# Designing a minibinder against a DUF4145 domain-containing protein

The target was a DUF4145 domain-containing protein, possibly represented here by a single domain.

Target sequence: MINAIRQSLGKKFDLKLVEELLASYREAKENFYIGGLRLSAVEGGRFCEAAFRLLEQATTQKFTPLNKNLDTERLIITLSNIASGTHSDSVRLYIPRCLRTVYDIRNNRNTAHLADGIDPNMQDASLVISVIDWVMAEFVRLYNKTTADEAKAIINNIVTKRAPTVQGFSGFLKVLRPELKASSYVLLLLYERSATYSELESWVRPTMRRNLRRTLSNLVDSCAFAHYDREKYIITQLGCAEIEKKKLHCIEG

Starting binder, 67 residues in three helices: MSSDKWLKKLRKLLRFVYKRGATHSELTEVFIQLVKVGDDEKKMKKAIKKIKKEWKKKYKKRKKKKS

The predicted pose of the binder on its target:
């Protein structure tokens, strides 16, 4: 994936800038998968610095060196003033707004915790990851110098981690791969969303409920694929890797 | 609309749809819908109301099928 993205963008953009975009992207994703205390490190600013410079290069043929300050507010305004039709609305409007949101999250990280049991750090980190995934996919879509099929494959690899084999129904999560054994079924639910024991009990198949505590104990204690924080079960980086290795998150896998 | 106010509205909307069964992919779609609306407060309020209505319908329809 990373080499494919490098090839896709490297013919259009400065190679050092593309490498910085990729390095910052990888760093944020790694911190997110580690989780726990590392969630506060998923702030996305480094990615934004590189991404804004890609927007500069795309629209002006030049970009602010990485070691110099970039006036992002001025750039956002400048991009919005580019004539419609000369560059995509994603370049003029949507990507800049996405990147601004990442900065806004960083500046407003101390928002009071809501009483719905959702960890604010996890919510913010998840949003940052969603933003950089979408922006990366959009850059590939817009500036790909490889075939349309190769670009589509790159974009699909960026988004397939979002577990197309799990579907939500009014807060109920259903795994769309009914053949999976209990450990894989539960892990795939956690890949989609952190969950309490009660939520997991209601979502698993009836035949899996009797052994659910043992299944979760094995995932947490024996495999280290999940972590229990006294309320919720949370998939770990090892758990995510297991999902991806076995392609549990894919229809074809 | 100030960035703090916008972010507060965004977080609240994402929690609202999350509680109604939105997947991570669906949360991303909701976020991008708001990004495409822009900073106009009236258009933003209208978009949020529409998204909430759609997700209330999804939630109610799923509960009706279960009963």
């Amino acid at each position: 994936m990373i080499n494919a993205i490098r090839q896709s963008l490297g013919k259009k953009f400065d190679l050092k800038l593309v490498e910085e975009l990729l390095a910052s992207y990888r760093e944020a994703k790694e911190n997110f998968y580690i989780g726990g205390l590392r969630l506060s490190a998923v702030e996305g600013g480094r990615f934004c610095e590189a991404a804004f410079r890609l927007l500069e290069q795309a629209t002006t043929q030049k970009f602010t060196p990485l070691n110099k300050n970039l006036d992002t507010e001025r750039l956002i305004i400048t991009l919005s003033n580019i004539a419609s039709g000369t560059h995509s609305d994603s370049v003029r409007l949507y990507i800049p707004r996405c990147l601004r949101t990442v900065y806004d999250i960083r500046n407003n990280r101390n928002t009071a915790h809501l009483a719905d049991g959702i960890d604010p750090n996890m919510q913010d980190a998840s949003l940052v990851i969603s933003v950089i995934d979408w922006v990366m996919a959009e850059f590939v879509r817009l500036y790909n110098k490889t075939t349309a099929d190769e670009a589509k494959a790159i974009i699909n690899n960026i988004v397939t981690k979002r577990a197309p084999t799990v579907q939500g129904f009014s807060g109920f999560l259903k795994v769309l791969r009914p053949e999976l054994k209990a450990s894989s079924y539960v892990l795939l639910l956690l890949y989609e969303r952190s969950a309490t024991y009660s939520e997991l009990e209601s979502w698993v198949r009836p035949t899996m409920r009797r052994n659910l505590r043992r299944t979760l104990s094995n995932l947490v204690d024996s495999c280290a694929f999940a972590h229990y924080d006294r309320e919720k079960y949370i998939i770990t980086q090892l758990g995510c890797a297991e999902i991806e290795k076995k392609k549990l998150h894919c229809i074809e896998g | 609309m100030s960035s703090d106010k916008w972010l507060k509205k965004l977080r609240k909307l994402l929690r609202f749809v999350y509680k109604r069964g939105a997947t991570h992919s669906e949360l991303t779609e909701v976020f991008i819908q708001l990004v495409k609306v822009g900073d106009d407060e009236k258009k933003m309020k209208k978009a949020i109301k529409k998204i909430k209505k759609e997700w209330k319908k999804k939630y109610k329809k799923r509960k009706k099928k279960k009963s």

The target's site was largely helical. It offered nonpolar side chains such as Y94, C98, L127, V131 and W134, basic R97 and R100, and acidic E73, D104 and D124, with loops supplying N108, D116 and I118. All structures and binding effects described here were inferred by computation, not observed.

Each round changed the baseline, meaning the best design so far. Changes always refer to binder residues.

## Round 1: K36W

Replacing lysine with tryptophan in helix 2 was strongly disfavored by the calculation. Both side chains lay against target Y94, so the large ring found no new partner. Meanwhile, in helix 1, binder R15 lost its salt bridge to target D116, and binder R11 and K19 also lost contacts. The extra bulk may have disturbed the wider fit, but the local contacts did not explain the penalty.

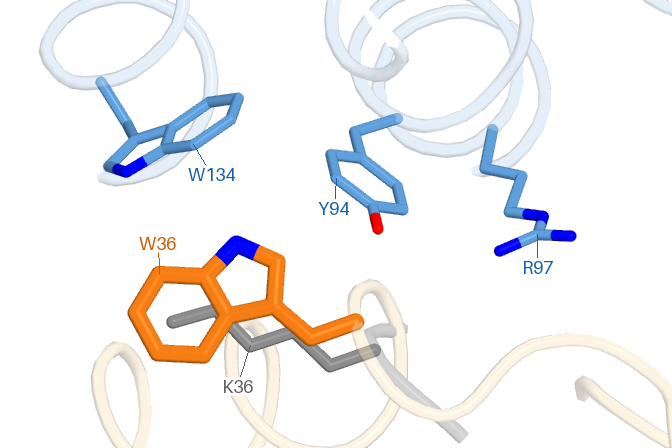
K36W near target Y94, R97 and W134, with the old side chain gray, the new one orange and target residues blue. The close-ups each come from a single predicted structure, whose polar contacts are dashed; the text counts only contacts that most of the models share.

## Round 2: F31M and D39E

This pair was predicted to diminish binding. In helix 2, F31 had nestled among target C98, T101, L127 and V131, whereas methionine reached only L127 and V131. In the following loop, E39 turned a marginal contact with target R100 into a salt bridge, and the binder's position shifted. A broad aromatic ring probably filled this mostly nonpolar patch better, although neither change was tested alone.

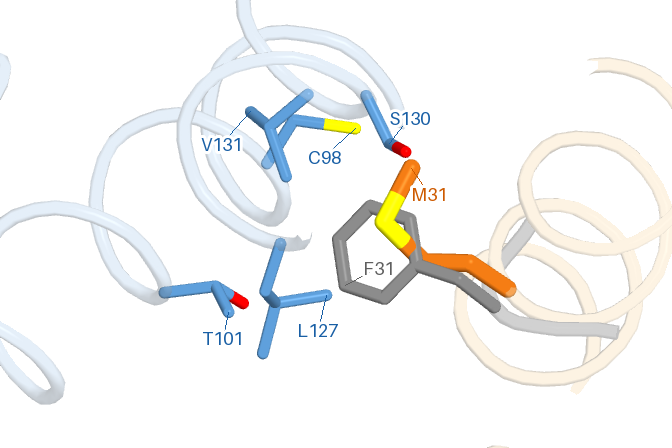
F31M among target C98, T101, L127 and V131.

## Round 3: L14D and K19Y

These helix 1 changes left predicted binding about the same. Position 14 traded nonpolar contact with target L127 for a hydrogen bond to Q123. Position 19 gave up its salt bridge to target D116, but the tyrosine hydrogen-bonded to that residue's backbone and rested against D116 and I118. The binder settled differently, and gains may have offset losses. The baseline was kept.

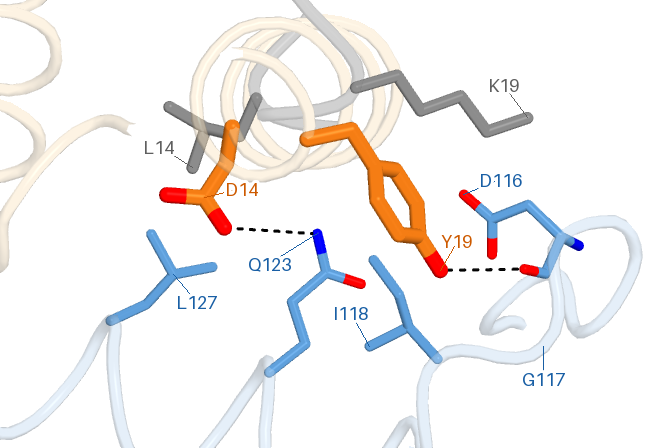
L14D and K19Y beside target D116, I118, Q123 and L127.

## Round 4: R11E and K36R

The calculation heavily disfavored this combination. In helix 1, R11 had formed a salt bridge with target D124 and hydrogen bonds with T111, Q123 and the N108 backbone. Glutamate merely touched target L114, the binder moved, and its R15 lost the bridge to D116. R36 retained the contact with target Y94. Placing a negative charge near target aspartates was a plausible cause, though K36R could have contributed.

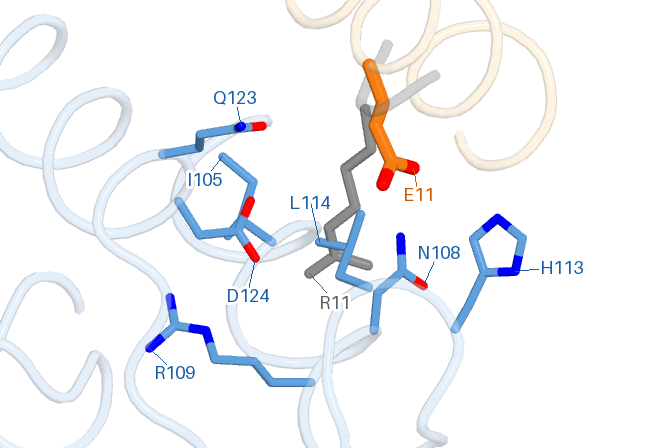
R11E near target N108, L114, Q123 and D124.

## Round 5: S3R

An arginine near the start of helix 1 was predicted to boost binding. Serine had only grazed target D104. The longer, positive side chain formed salt bridges with target E73 and D104 and lay along R100 and D104. Pairing with the acids apparently outweighed any repulsion from the like-charged R100. S3R entered the baseline.

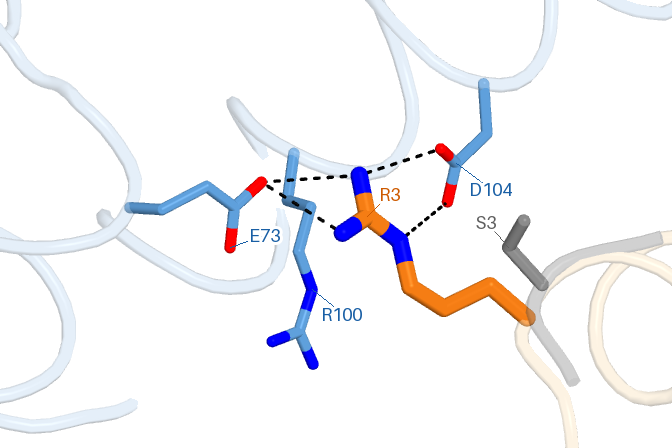
S3R with target E73, R100 and D104.

## Round 6: H24Q

The calculation was essentially indifferent to glutamine at this helix 2 position. Histidine had leaned against target S130, while glutamine made hydrogen bonds with S130, the S126 backbone and E244. Polar groups near the surface can bond to water too, which may explain why the new bonds brought no advantage. H24 stayed.

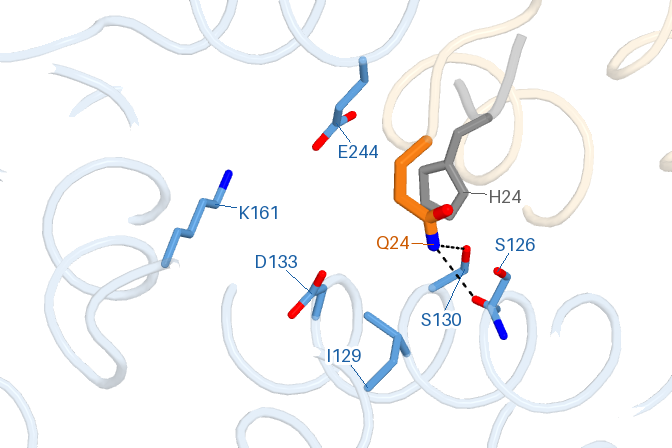
H24Q near target S126, S130 and E244.

## Round 7: L7F and G38E

Predicted binding diminished with these two changes. In helix 1, L7 had contacted target D104 and I105, and phenylalanine extended this to T101 and N108. In the loop after helix 2, E38 lay against target R97, which glycine had scarcely reached, and binder D39 gained a salt bridge to R97. However, binder R3 lost its bridge to target E73, and binder R11 lost its contacts with N108 and N110. The larger ring may have crowded its neighbors.

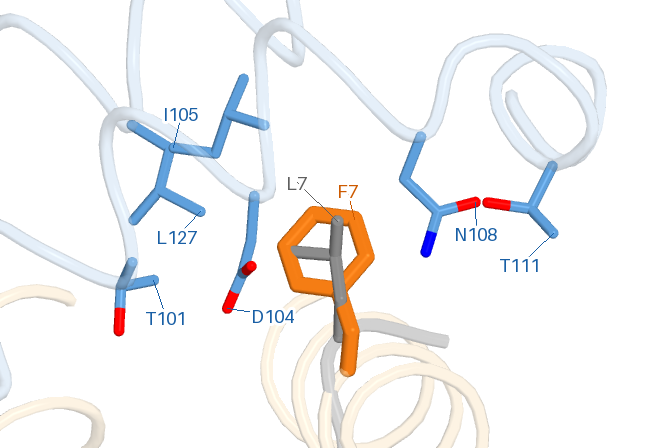
L7F beside target T101, D104, I105 and N108.

## Round 8: D4K and G21N

Together, these changes were favored by the calculation. In helix 1, D4 had hydrogen-bonded to target N108, which lysine hardly reached. Loop position 21 had no consistent target contact before or after, while binder R11 gained packing against target Q123. The contacts offered little explanation. A positive charge might have suited the site's acidic residues, or asparagine might have steadied the loop, but the two effects were not separated. Both changes joined S3R in the baseline.

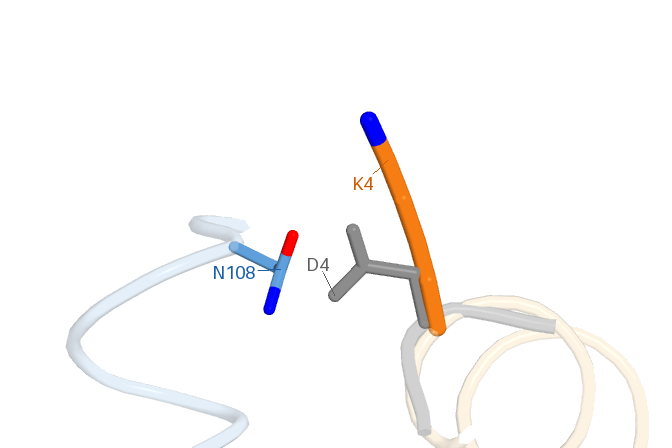
D4K next to target N108.

## Round 9: L10F and G38E

This pairing was disfavored by the calculation. L10, in helix 1, had rested against target L127, but phenylalanine only brushed T101. E38 lay against target R97 and formed a salt bridge with R100, and binder D39 paired with R97. Binder R11 lost its packing against target Q123. Despite the added charge pairs, the design fell behind, possibly because the rigid ring fitted poorly in place of leucine.

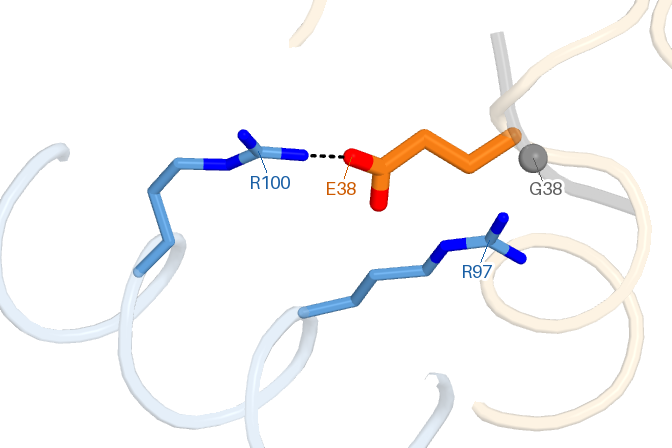
G38E near target R97 and R100.

## Round 10: H24Q

On the updated baseline, H24Q again made no appreciable difference to predicted binding. Here histidine had touched target I129 and S130 and hydrogen-bonded to D133. Glutamine bonded instead to S130 and the S126 backbone, while binder L10 and R11 lost contacts with target L127 and Q123, respectively. Either polar side chain seemed acceptable, and histidine was retained.

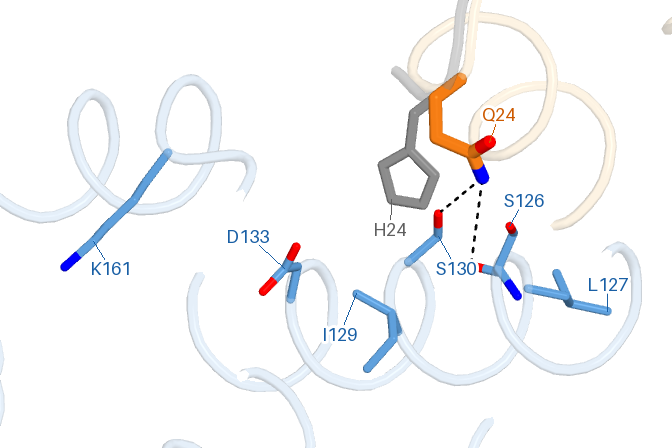
H24Q among target S126, I129, S130 and D133.

## Round 11: G38E

By itself, G38E was neither favored nor disfavored. Where glycine had made little contact, glutamate again met target R97 and formed a salt bridge with R100. Binder D39 bridged to R97, but binder R3 lost its bridge to target E73. G38E was not kept. Its neutrality pointed to L10F as the likely liability in round 9 and, less directly because the baseline differed, to L7F in round 7.

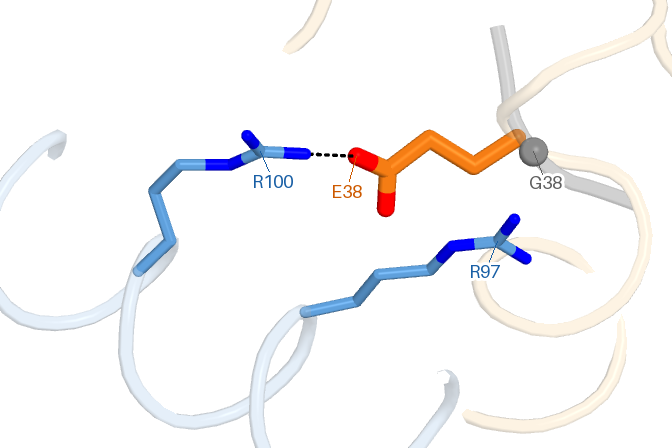
G38E with target R97 and R100.

## Round 12: L10I and V35N

The calculation disfavored this double change. Isoleucine, branched closer to the backbone than leucine, lost the contact with target L127. In helix 2, V35 had fitted against target Y94, R97 and C98, with a backbone hydrogen bond to R97. Asparagine kept only C98 and added a hydrogen bond to T101. A polar amide probably suited this patch less well than valine, although either change could have been responsible.

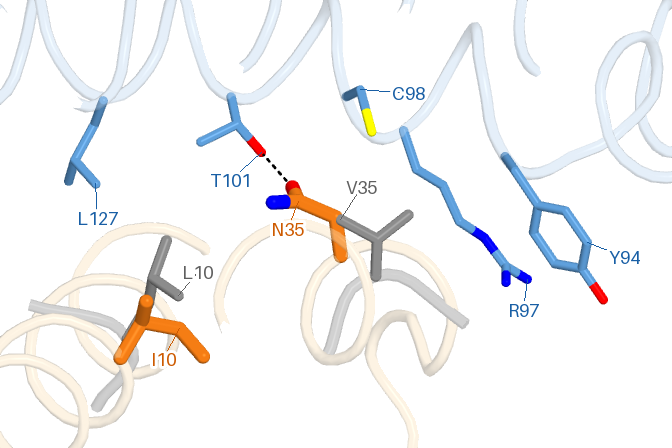
L10I and V35N near target Y94, R97, C98, T101 and L127.

## Round 13: R11H

Histidine at position 11 was predicted to diminish binding. Arginine had bridged to target D124, hydrogen-bonded with N108 and Q123, and lain against N110 and Q123. The shorter, usually uncharged histidine made only glancing contact with target A112 and D124. Binder R15 also lost a hydrogen bond to Q123. This single change suggested that arginine's reach and charge mattered here.

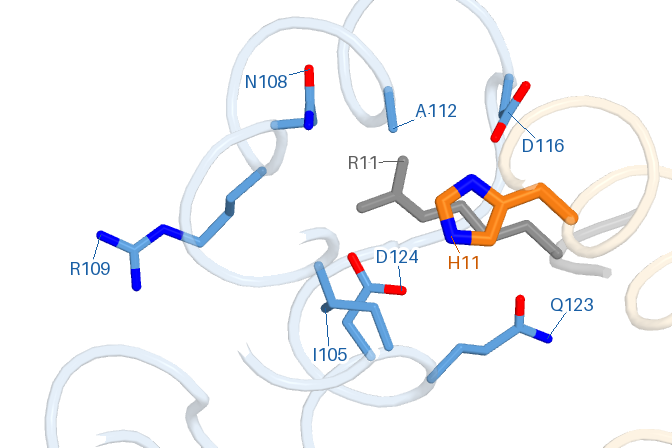
R11H near target N108, A112, Q123 and D124.

## Round 14: R11I

Isoleucine at the same position was also disfavored. It touched target A112 but could replace neither arginine's salt bridge to D124 nor its side-chain hydrogen bonding. The binder shifted, and its R15 and K19 lost packing against target I118. With acidic, aromatic and aliphatic replacements all losing the same network, a long, positive hydrogen-bond donor appeared to suit this spot best.

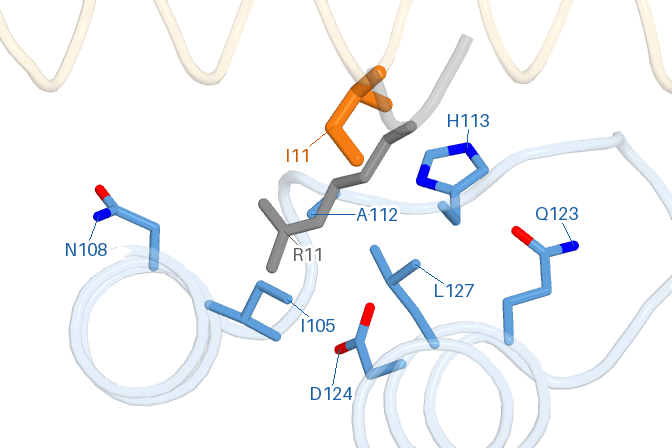
R11I near target N108, A112, Q123 and D124.

## Round 15: K66L

Predicted binding was essentially unchanged by this change at the end of helix 3. Although K66 had touched target F172 in the starting design, it had no persistent target contact in the baseline, and neither did leucine. The added hydrophobic surface apparently found no partner, and lysine stayed.

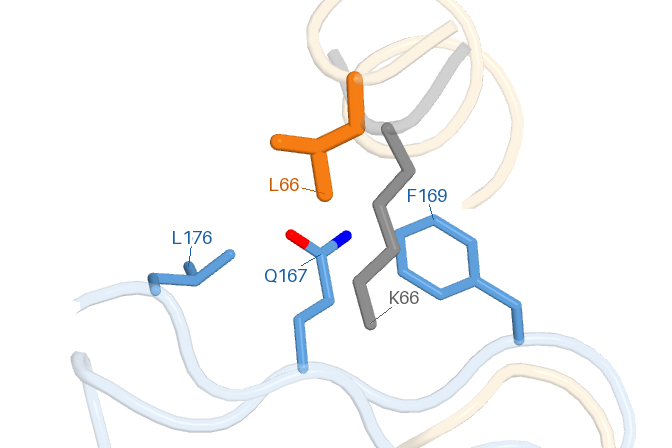
K66L with target Q167, F169 and L176, the old binder overlaid on the new pose.

## Round 16: H24Q and L27I

The calculation rated these helix 2 changes about level with the baseline. Position 24 exchanged its contacts with target I129 and D133 for packing against S126 and a hydrogen bond to S130. L27 had only skimmed target S126, and isoleucine made no lasting contact. Both positions seemed tolerant of these modest swaps, and neither change was adopted.

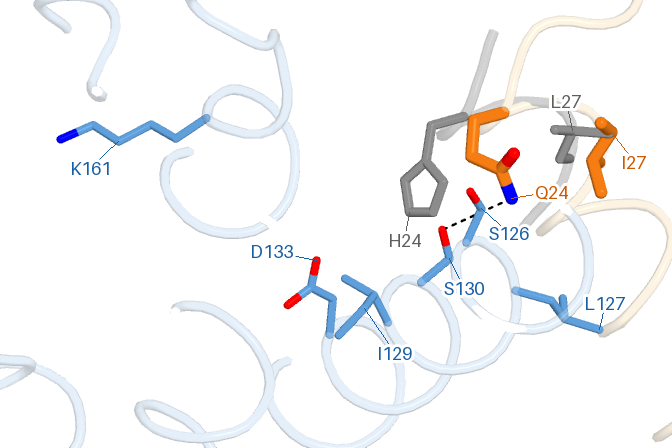
H24Q and L27I near target S126, I129, S130 and D133.

## Round 17: R3V

Valine at position 3 was predicted to diminish binding sharply. It still touched target D104, but lost arginine's salt bridges to E73 and D104 and its contact with R100. Together with the earlier result for serine, this suggested that the position benefited from a long, positive side chain able to reach the acids.

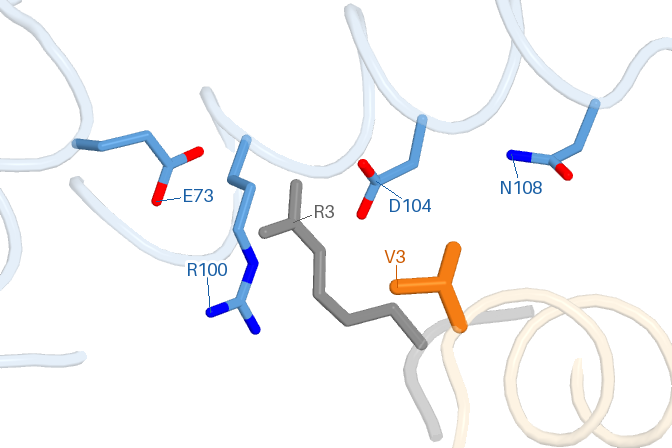
R3V beside target E73, R100 and D104.

## The best design and what the target favors

The best design came from round 8 and carried S3R, D4K and G21N. The calculation strongly favored it over the start, and its interface was predicted with confidence.

Final sequence: MSRKKWLKKLRKLLRFVYKRNATHSELTEVFIQLVKVGDDEKKMKKAIKKIKKEWKKKYKKRKKKKS

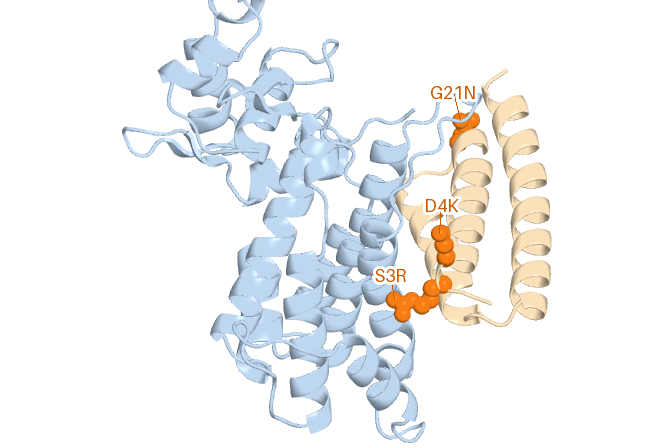
The final complex, with the target pale blue, the binder pale orange and side chains differing from the start shown as orange spheres.

On helix 1, the predictions favor long, positive side chains facing the target's acids. The clearest cases are binder R3, against target E73 and D104, and binder R11, against D124 and its polar neighbors. Binder R15 also paired with target D116 but was never varied. K4 and N21 were favored only as a pair.

The predictions also favor preserving the nonpolar fit: aromatic binder F31 against target C98, T101, L127 and V131, compact V35 against Y94 and C98, and leucines at binder positions 7 and 10. That evidence is less direct, because these positions were changed in pairs. Binder positions 24, 27, 38 and 66 tolerated the replacements tried, as did 14 and 19 together.

The calculations argue against short or uncharged replacements for binder R3 and R11, tryptophan in place of K36, and probably phenylalanine at positions 7 and 10. Extra salt bridges from the loop after helix 2 brought no predicted gain, so the favored design keeps its helix 1 arginines and the snug packing along helix 2.